Researcher: A helical tyrosine, with an aromatic ring to pack against and a hydroxyl to hydrogen-bond with, stands out at this site on an RNA polymerase sigma-70 region 4 domain-containing protein from Bacteria candidate phyla.

The target sequence is: MAKKWSEEDMGFLRNNFLYRSNGELAKHFGVTRKSIETKLRRMGLKRGDKLPRNRVETRKRLSAAQEQRLRKQAIKLLEAGLKSISIGKKKEAKWQLARVIREYPDIVDIASVAREYMQRLKTE

The starting nanobody is: EVQLVESGGGLVQAGESLRLSCAASGSISSIIEMGWYRQPPGKQREGVAAIILAGYTFYAESVKGRFAISKANAKNTVYLQMNSLRPEDTAVYYCKVLNRRFLYWGQGTQVTVSS

In silico complex, binder last:
Amino acid sequence: MAKKWSEEDMGFLRNNFLYRSNGELAKHFGVTRKSIETKLRRMGLKRGDKLPRNRVETRKRLSAAQEQRLRKQAIKLLEAGLKSISIGKKKEAKWQLARVIREYPDIVDIASVAREYMQRLKTE
Amino acid sequence: EVQLVESGGGLVQAGESLRLSCAASGSISSIIEMGWYRQPPGKQREGVAAIILAGYTFYAESVKGRFAISKANAKNTVYLQMNSLRPEDTAVYYCKVLNRRFLYWGQGTQVTVSS
Repeated sequence: MAKKWSEEDMGFLRNNFLYRSNGELAKHFGVTRKSIETKLRRMGLKRGDKLPRNRVETRKRLSAAQEQRLRKQAIKLLEAGLKSISIGKKKEAKWQLARVIREYPDIVDIASVAREYMQRLKTE
Repeated sequence: EVQLVESGGGLVQAGESLRLSCAASGSISSIIEMGWYRQPPGKQREGVAAIILAGYTFYAESVKGRFAISKANAKNTVYLQMNSLRPEDTAVYYCKVLNRRFLYWGQGTQVTVSS
């Protein structure tokens, strides 16, 4: 039976297609790699032509419930880091962002945001 | 549910300006950060500009002084004013919104700058 793509599913694809391979996305949804390829194409989601040929390193898979709990914690800590930036507490912000990276590596999109802000703080 | 709709892209000549808009619809309370990213042809996505709590802004070094990010809170909209455009600014531009639950991406809008 063909998968029916909910708005939540499409949101996940939009938020993750740049961080995860088609194989990883296929496993997440229980569909074929071709199904993901077709869906991404129909949504107009494209990766660059020079993506690394090496597979993205597979991390330990989390259950949906575990991922949501960790995501909530990671975002809360990231928000604290961003608050610290906005009130001029640069050292505290760096420490909080480093904690996101170290403690929540499996929440890849949020850890990536934390890394971006760490880099932005280095250049200020 | 949050939907992000980018607009304002197109084909322009070097030196010209464009203004990108990203309208966030649905329940978007608890927004922490909004920003613009771009993916040049054959390259990885890179951050362009961001605006966080209380209006604090960040810019990529390559766009400082040329691009300006702003938001209209009443419209749940973030803008990217792009001045003095160069061919290397050619990319698909993506809007991003982070709230306390999820990180959302828009579908992207093409910006092409010809010499």

How do they meet?

Modeller: Every structure and binding outcome here is a computed prediction, not a measurement. Numbering runs sequentially along each chain, without an antibody scheme. That tyrosine, target Tyr117, meets binder Glu33 from the CDR1 loop and Ile52 and Phe58 from CDR2. The target also offers nonpolar Leu78, Leu82 and Ile85, alongside charged Glu79, Lys83 and Glu116.

Researcher: What does the CDR2 swap F58E do?

Modeller: Predicted affinity falls. Phe58 lies against target Ile85, Tyr117 and Arg120. Glutamate gives up that packing and puts a negative charge near target Glu124. Both changes probably hurt, despite a new contact between binder Tyr94 and target Asn15. The starting design remains the baseline.

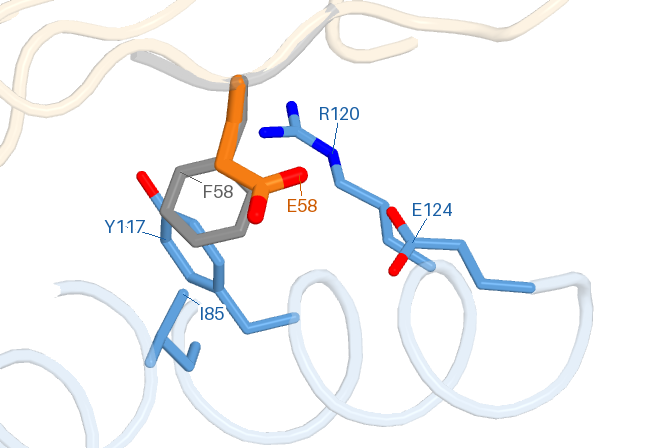
F58E near target Ile85, Tyr117, Arg120 and Glu124, with the old side chain gray, the new one orange and target residues blue. Here and below, any dashes link polar atoms that lie close in one sampled model; the text counts only contacts that most of the models share.

Researcher: What about A54G in CDR2 with L98I in CDR3?

Modeller: The modelled interface improves, and both swaps enter the baseline. Position 54 has no stable target contact before or after. At 98, packing moves from target Leu78 to Val113, while binder Ile32 picks up Leu78 and binder Phe102 reaches target Gln68 and Arg71. Isoleucine branches closer to the backbone and may fit this nonpolar patch better, but glycine's flexibility could also contribute.

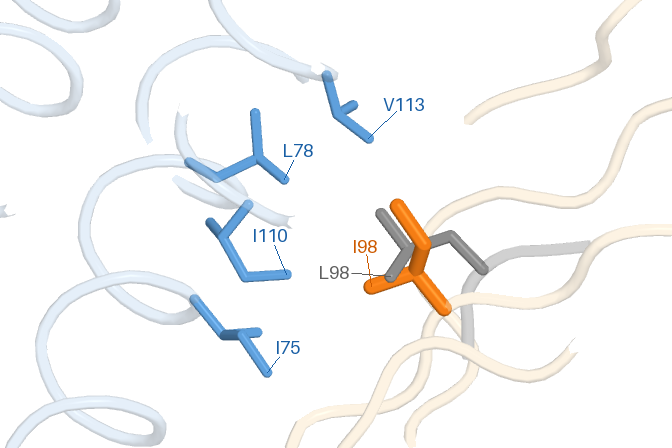
L98I among target Ile75, Leu78, Ile110 and Val113.

Researcher: How do L53I and Y56V fare together in CDR2?

Modeller: This mutant outperforms the baseline in silico and replaces it. Leu53 rests on target Lys83; Ile53 keeps that contact, adds target Leu82 and makes a backbone hydrogen bond to Ser86. The smaller Val56 retains target Ser86 but lets go of Ile85. The loop may sit more snugly on the helix, though neither swap can be credited alone.

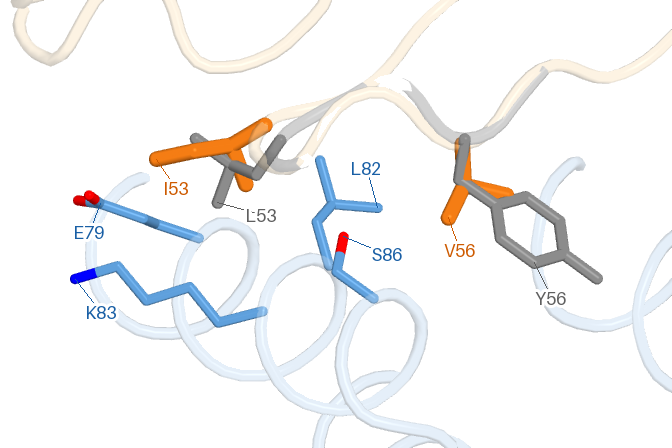
L53I and Y56V beside target Leu82, Lys83 and Ser86.

Researcher: And E33V in CDR1?

Modeller: Predicted affinity falls, so Glu33 stays. The glutamate packs against target Leu82 and Tyr117 and hydrogen-bonds to the tyrosine. Valine only grazes both, and its side chain cannot accept a hydrogen bond. Reach and a polar tip seem to matter more here than added hydrophobicity.

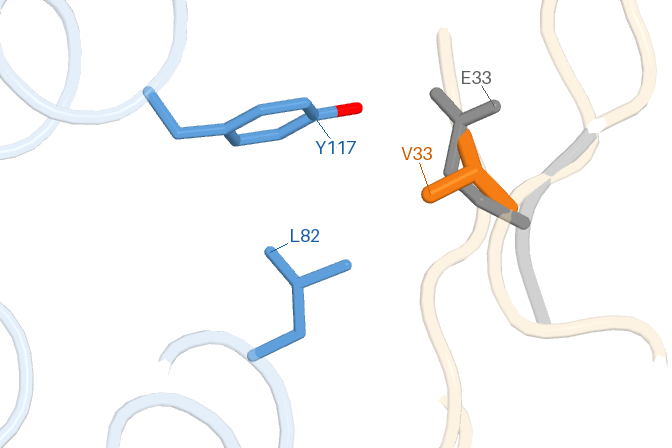
E33V with target Leu82 and Tyr117.

Researcher: What happens with R100Q and R101L in CDR3?

Modeller: The modelled interface deteriorates, and neither swap is kept. Leu101 replaces a like-charge encounter with target Lys72 by packing against it. However, Gln100 loses the arginine's salt bridge to target Glu79, and binder Ile53 loses its backbone bond to target Ser86. Those losses plausibly outweigh any relief from repulsion.

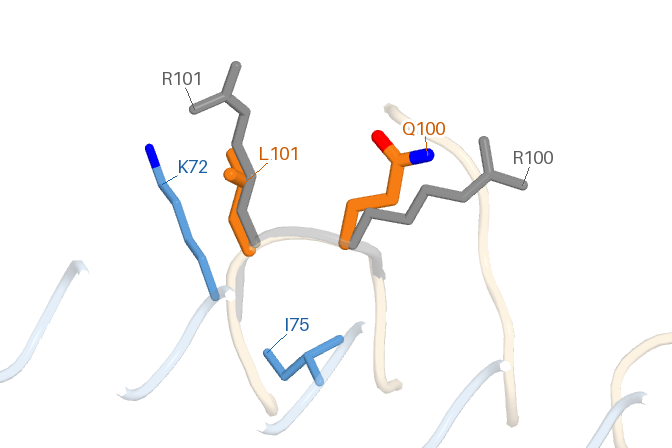
R100Q and R101L near target Lys72 and Ile75.

Researcher: Suppose CDR2 carries V56K and F58L.

Modeller: Predicted affinity is about level, so the baseline stands. Lys56 adds target Ile85 to the Ser86 contact, while Leu58 keeps target Tyr117 but loses Arg120. The pose shifts, binder Ile52 gains target Ser86, and binder Arg101 no longer sits close to target Lys72. Gains and losses may cancel.

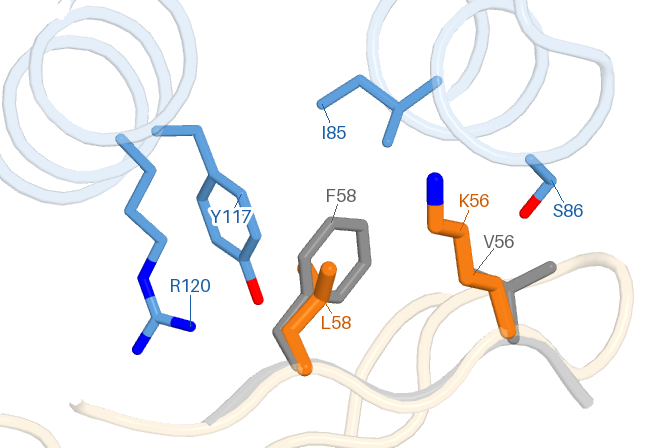
V56K and F58L with target Ile85, Ser86, Tyr117 and Arg120.

Researcher: What does R101N do by itself in CDR3?

Modeller: Predicted affinity rises, and Asn101 joins the baseline. Arginine holds a positive charge near target Lys72. Neutral asparagine instead packs against that lysine and forms a backbone hydrogen bond with target Gln68. The gain belongs to this swap, probably because it removes repulsion while binder Arg100 keeps its salt bridge.

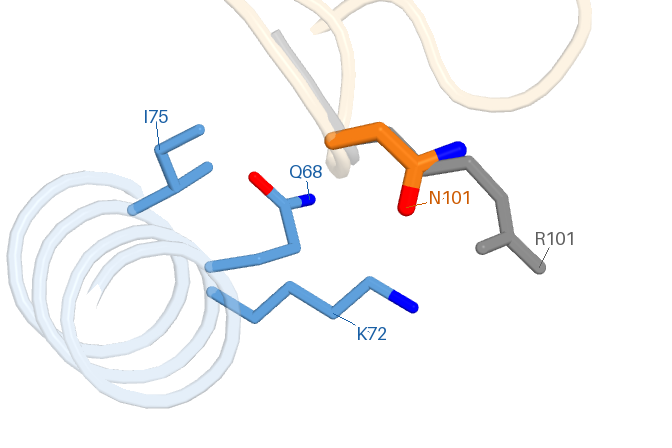
R101N beside target Gln68, Lys72 and Ile75.

Researcher: How about A50D in CDR2 and F102L in CDR3?

Modeller: The mutant underperforms badly in silico and is dropped. In the baseline, Ala50 brushes target Tyr117 and Arg120, and Phe102 leans on target Arg71. The mutant cannot be placed reliably, so its contacts offer no explanation. Crowding a charge into position 50 or losing the ring against arginine could each be costly.

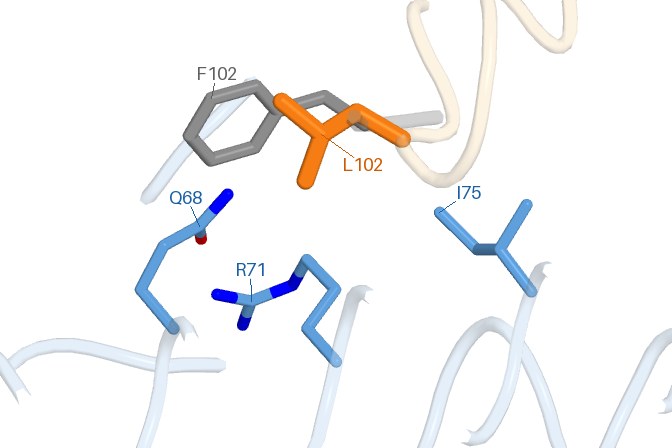
F102L overlaid on the earlier design's pose, with target Gln68, Arg71 and Ile75.

Researcher: And I32R in CDR1 with Y104F in CDR3?

Modeller: Predicted affinity falls sharply, leaving the baseline as it is. Ile32 covers target Leu78, Glu79 and Leu82, whereas Tyr104 has no lasting contact. No dependable pose emerges for the mutant. A charge against two leucines is the likelier problem, even with Glu79 nearby, but the swaps are not separated.

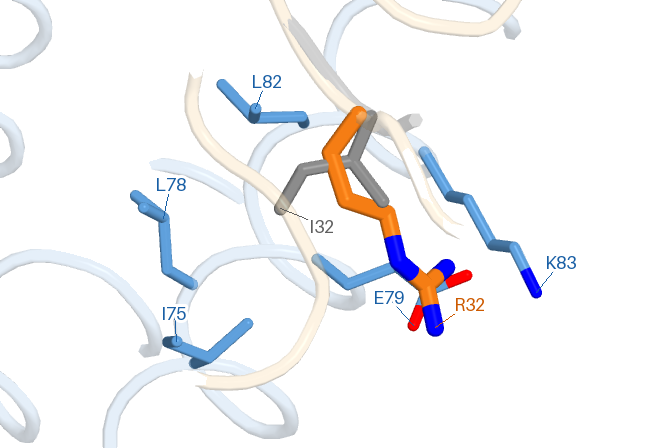
I32R overlaid on the earlier design's pose, near target Leu78, Glu79 and Leu82.

Researcher: What comes of G54R in CDR2 with L103D in CDR3?

Modeller: The modelled interface deteriorates severely, and both swaps are discarded. Gly54 only skims target Ser86, while Leu103 rests on target Asp109 and Ile110. Aspartate there would trade nonpolar packing for a negative charge beside another, and arginine could crowd position 54. Both ideas are inferences, since the mutant's placement is uncertain.

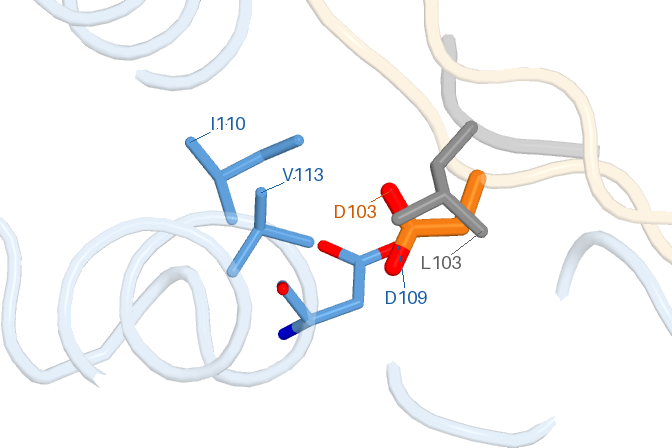
L103D overlaid on the earlier design's pose, with target Asp109, Ile110 and Val113.

Researcher: Take I53V in CDR2 with I98W in CDR3.

Modeller: That pair underperforms in silico by a wide margin and is not kept. Val53 preserves the contacts with target Leu82 and Lys83. Ile98 meets target Ile75 and Val113, whereas tryptophan spreads across Ile75, Leu78, Leu82 and Ile110. The pose moves, and although contacts form elsewhere, binder Ile32, Glu33 and Asn101 lose target Leu78, Leu82 and Gln68, respectively. The bulky ring probably displaces its neighbours, so touching more residues need not mean fitting better.

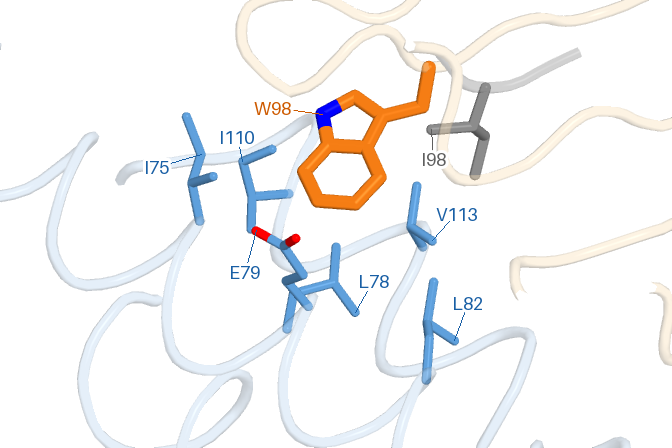
I98W among target Ile75, Leu78, Leu82, Ile110 and Val113.

Researcher: What is the effect of R100K in CDR3?

Modeller: Predicted affinity hardly changes, and Arg100 stays. Lysine keeps the charge but makes only glancing contact with target Lys72, Ile75 and Glu79. The salt bridge to Glu79 disappears, the pose shifts, and binder Lys96 loses its bridge to target Glu116. The contacts do not explain why this costs so little.

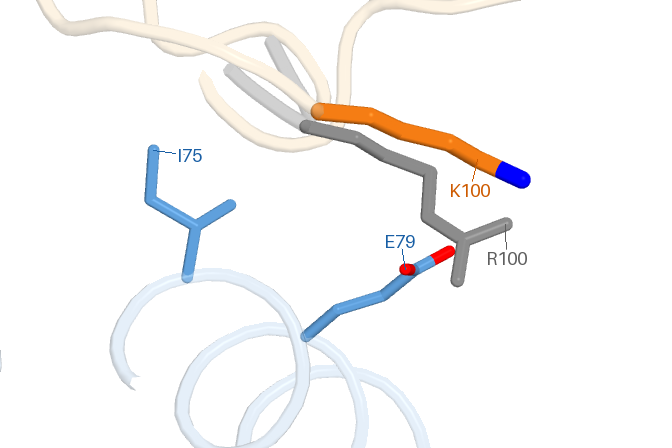
R100K near target Ile75 and Glu79.

Researcher: And its neighbour, N99I?

Modeller: Predicted affinity falls steeply, so Asn99 is retained. The asparagine scarcely reaches target Ile75, and the mutant has no trustworthy pose, so contacts cannot account for the drop. Asparagine may support a CDR3 shape that a branched, nonpolar side chain disfavors.

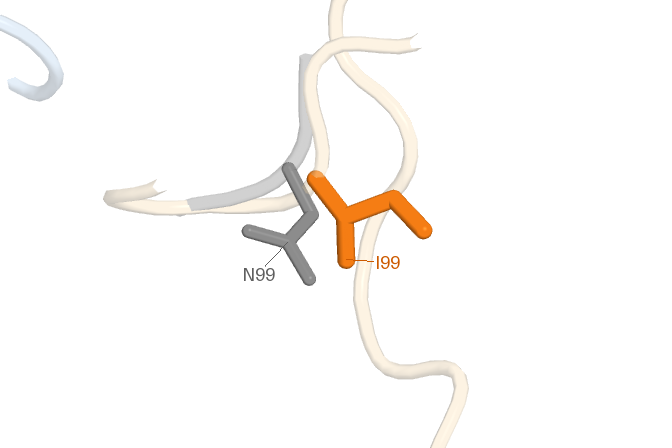
N99I overlaid on the earlier design's pose, with no target residue close enough to draw.

Researcher: How does I53T fare in CDR2?

Modeller: It roughly matches the baseline in silico and is not adopted. Threonine is branched like isoleucine but smaller and polar, and packing against target Leu82 and Lys83 gives way to faint contact with Lys83 and Ser86. Binder Ile32 also loses target Leu78, and binder Lys96 its salt bridge. The level result is not evident from these contacts.

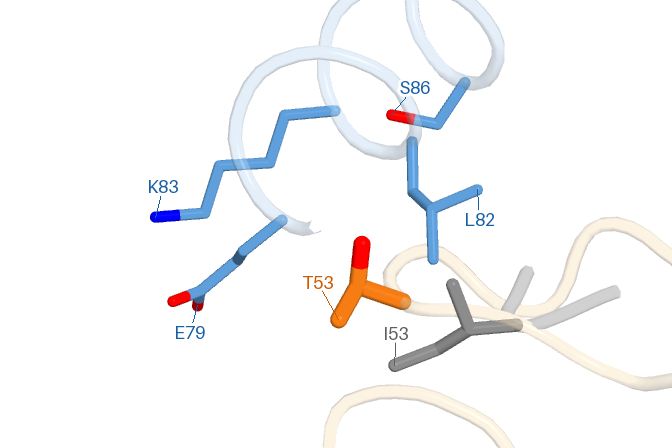
I53T beside target Glu79, Leu82, Lys83 and Ser86.

Researcher: What about G54E in CDR2 with I98V in CDR3?

Modeller: The modelled interface deteriorates, and the baseline holds. Glu54 gains packing against target Ser86, but binder Ile53 comes off target Leu82 and Lys83. The shorter Val98 loses target Ile75 and only brushes Leu78, Ile110 and Val113. New framework contacts with target Leu18 and Tyr19 apparently do not compensate. Valine may underfill the patch, or glutamate may disturb CDR2.

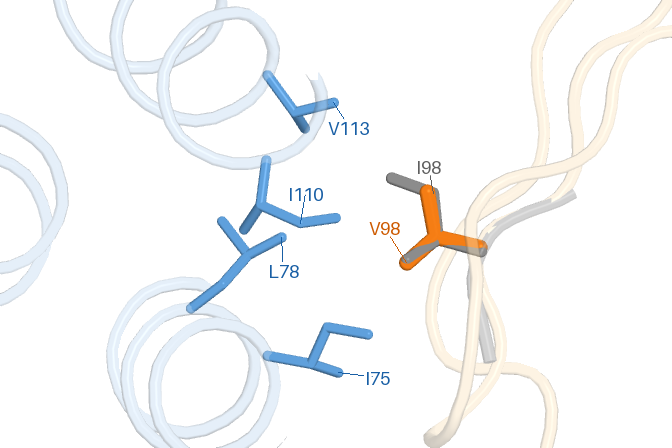
I98V among target Ile75, Leu78, Ile110 and Val113.

Researcher: And G54S in CDR2 with R100P in CDR3?

Modeller: This mutant underperforms in silico, so neither swap carries forward. Ser54 gains a hydrogen bond to target Ser86, but proline cannot form the salt bridge to target Glu79. In the shifted pose, binder Ile32, Ile52 and Ile53 lose target Leu78, Ile85 and Leu82, respectively. Since lysine at 100 loses the bridge at little cost, the cause may instead be the missing charge, proline's rigidity or the replacement of glycine.

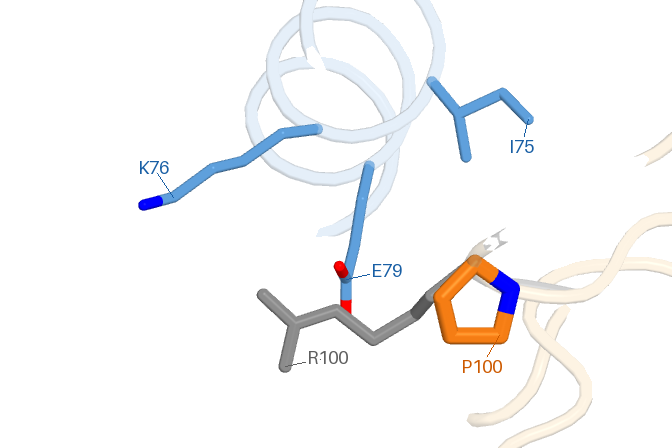
R100P near target Ile75, Lys76 and Glu79.

Researcher: What does I53G do in CDR2?

Modeller: Predicted affinity stays about the same, and the baseline keeps Ile53. Glycine gives up packing against target Leu82 and Lys83 but makes a backbone hydrogen bond to Ser86. Binder Val56 loses its contact with that serine, and binder Lys96 its salt bridge. Together with threonine, this suggests the side chain at 53 is largely dispensable.

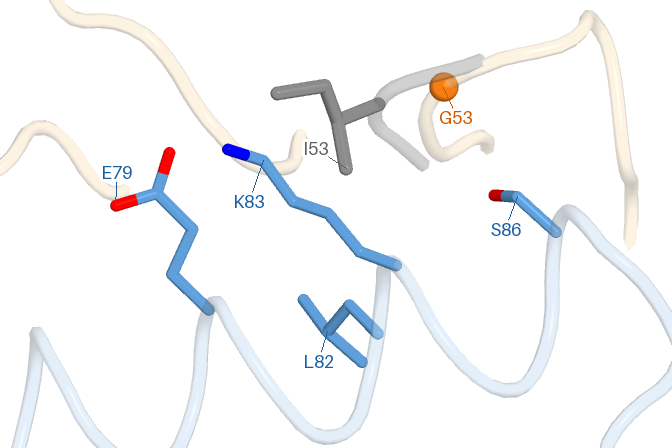
I53G beside target Glu79, Leu82, Lys83 and Ser86.

Researcher: How do N99F and N101F fare in CDR3?

Modeller: The modelled interface deteriorates greatly, and both asparagines stay. Phe99 finds no steady partner. Phe101 lies against target Lys72 and Lys76 but lacks the backbone bond to Gln68. The salt bridges to target Glu79 and Glu116 vanish, as does binder Ile32's contact with target Leu78. A distorted loop would fit both this and N99I, though either swap could contribute here.

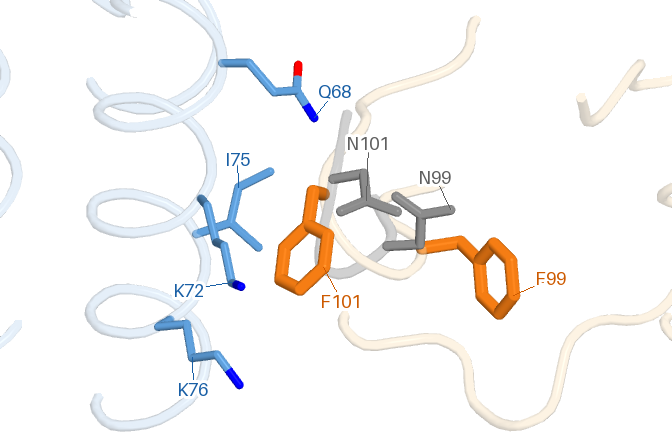
N99F and N101F with target Gln68, Lys72, Ile75 and Lys76.

Researcher: What about K96R and Y104H, also in CDR3?

Modeller: The mutant is on a par with the baseline in silico and does not replace it. Arg96 keeps the lysine's salt bridge to target Glu116, and neither tyrosine nor histidine at 104 makes stable contact. Either positive side chain seems to serve at 96.

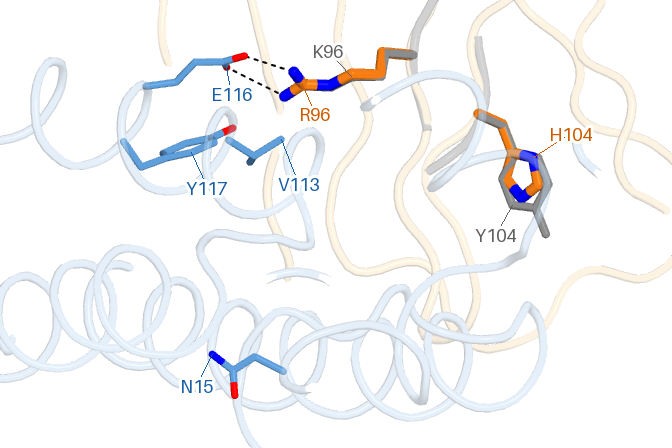
K96R and Y104H with target Asn15, Val113, Glu116 and Tyr117.

Researcher: Which design comes out best overall?

Modeller: The one carrying L53I, A54G, Y56V, L98I and R101N. It far outperforms the start in silico, and its interface is predicted with confidence.

Its sequence is: EVQLVESGGGLVQAGESLRLSCAASGSISSIIEMGWYRQPPGKQREGVAAIIIGGVTFYAESVKGRFAISKANAKNTVYLQMNSLRPEDTAVYYCKVINRNFLYWGQGTQVTVSS

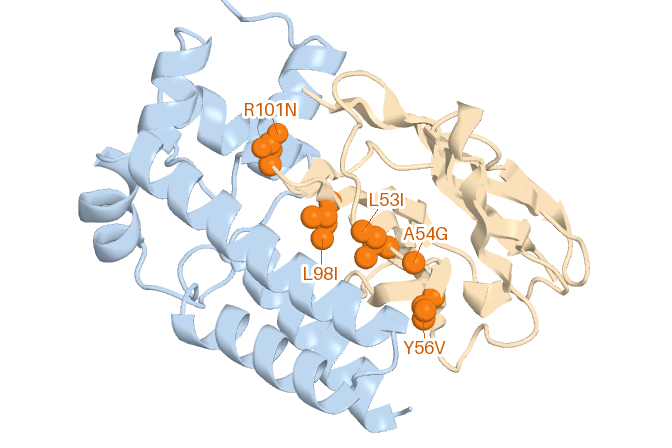
The whole final complex, with the target pale blue, the binder pale orange and side chains that differ from the start as orange spheres.

Researcher: So what does this target want from a binder?

Modeller: The predictions favor medium-sized nonpolar side chains against its helices. Binder Ile32 covers target Leu78 and Leu82, binder Ile52 meets Leu82, Ile85 and Tyr117, binder Ile98 fits against Ile75 and Val113, and binder Leu103 reaches Ile110. Target Tyr117 is well served by a hydrogen bond from binder Glu33 and nonpolar packing from Phe58, while binder Phe102 lies against target Arg71.

Around that core, they favor positive residues at binder 96 and 100, facing target Glu116 and Glu79, though neither salt bridge appears indispensable. Neutral asparagine at binder 101 suits target Gln68 and Lys72. Binder 53 tolerates smaller residues, while Gly54 and Asn99 are safest kept, possibly for loop shape.

They argue against valine at binder 33, glutamate at 58, arginine at 101 and hydrophobic residues at 99. With less certainty, because the swaps come in pairs, they also disfavor charges at 32, 50 or 103, leucine at 102, and anything larger or smaller than isoleucine at 98.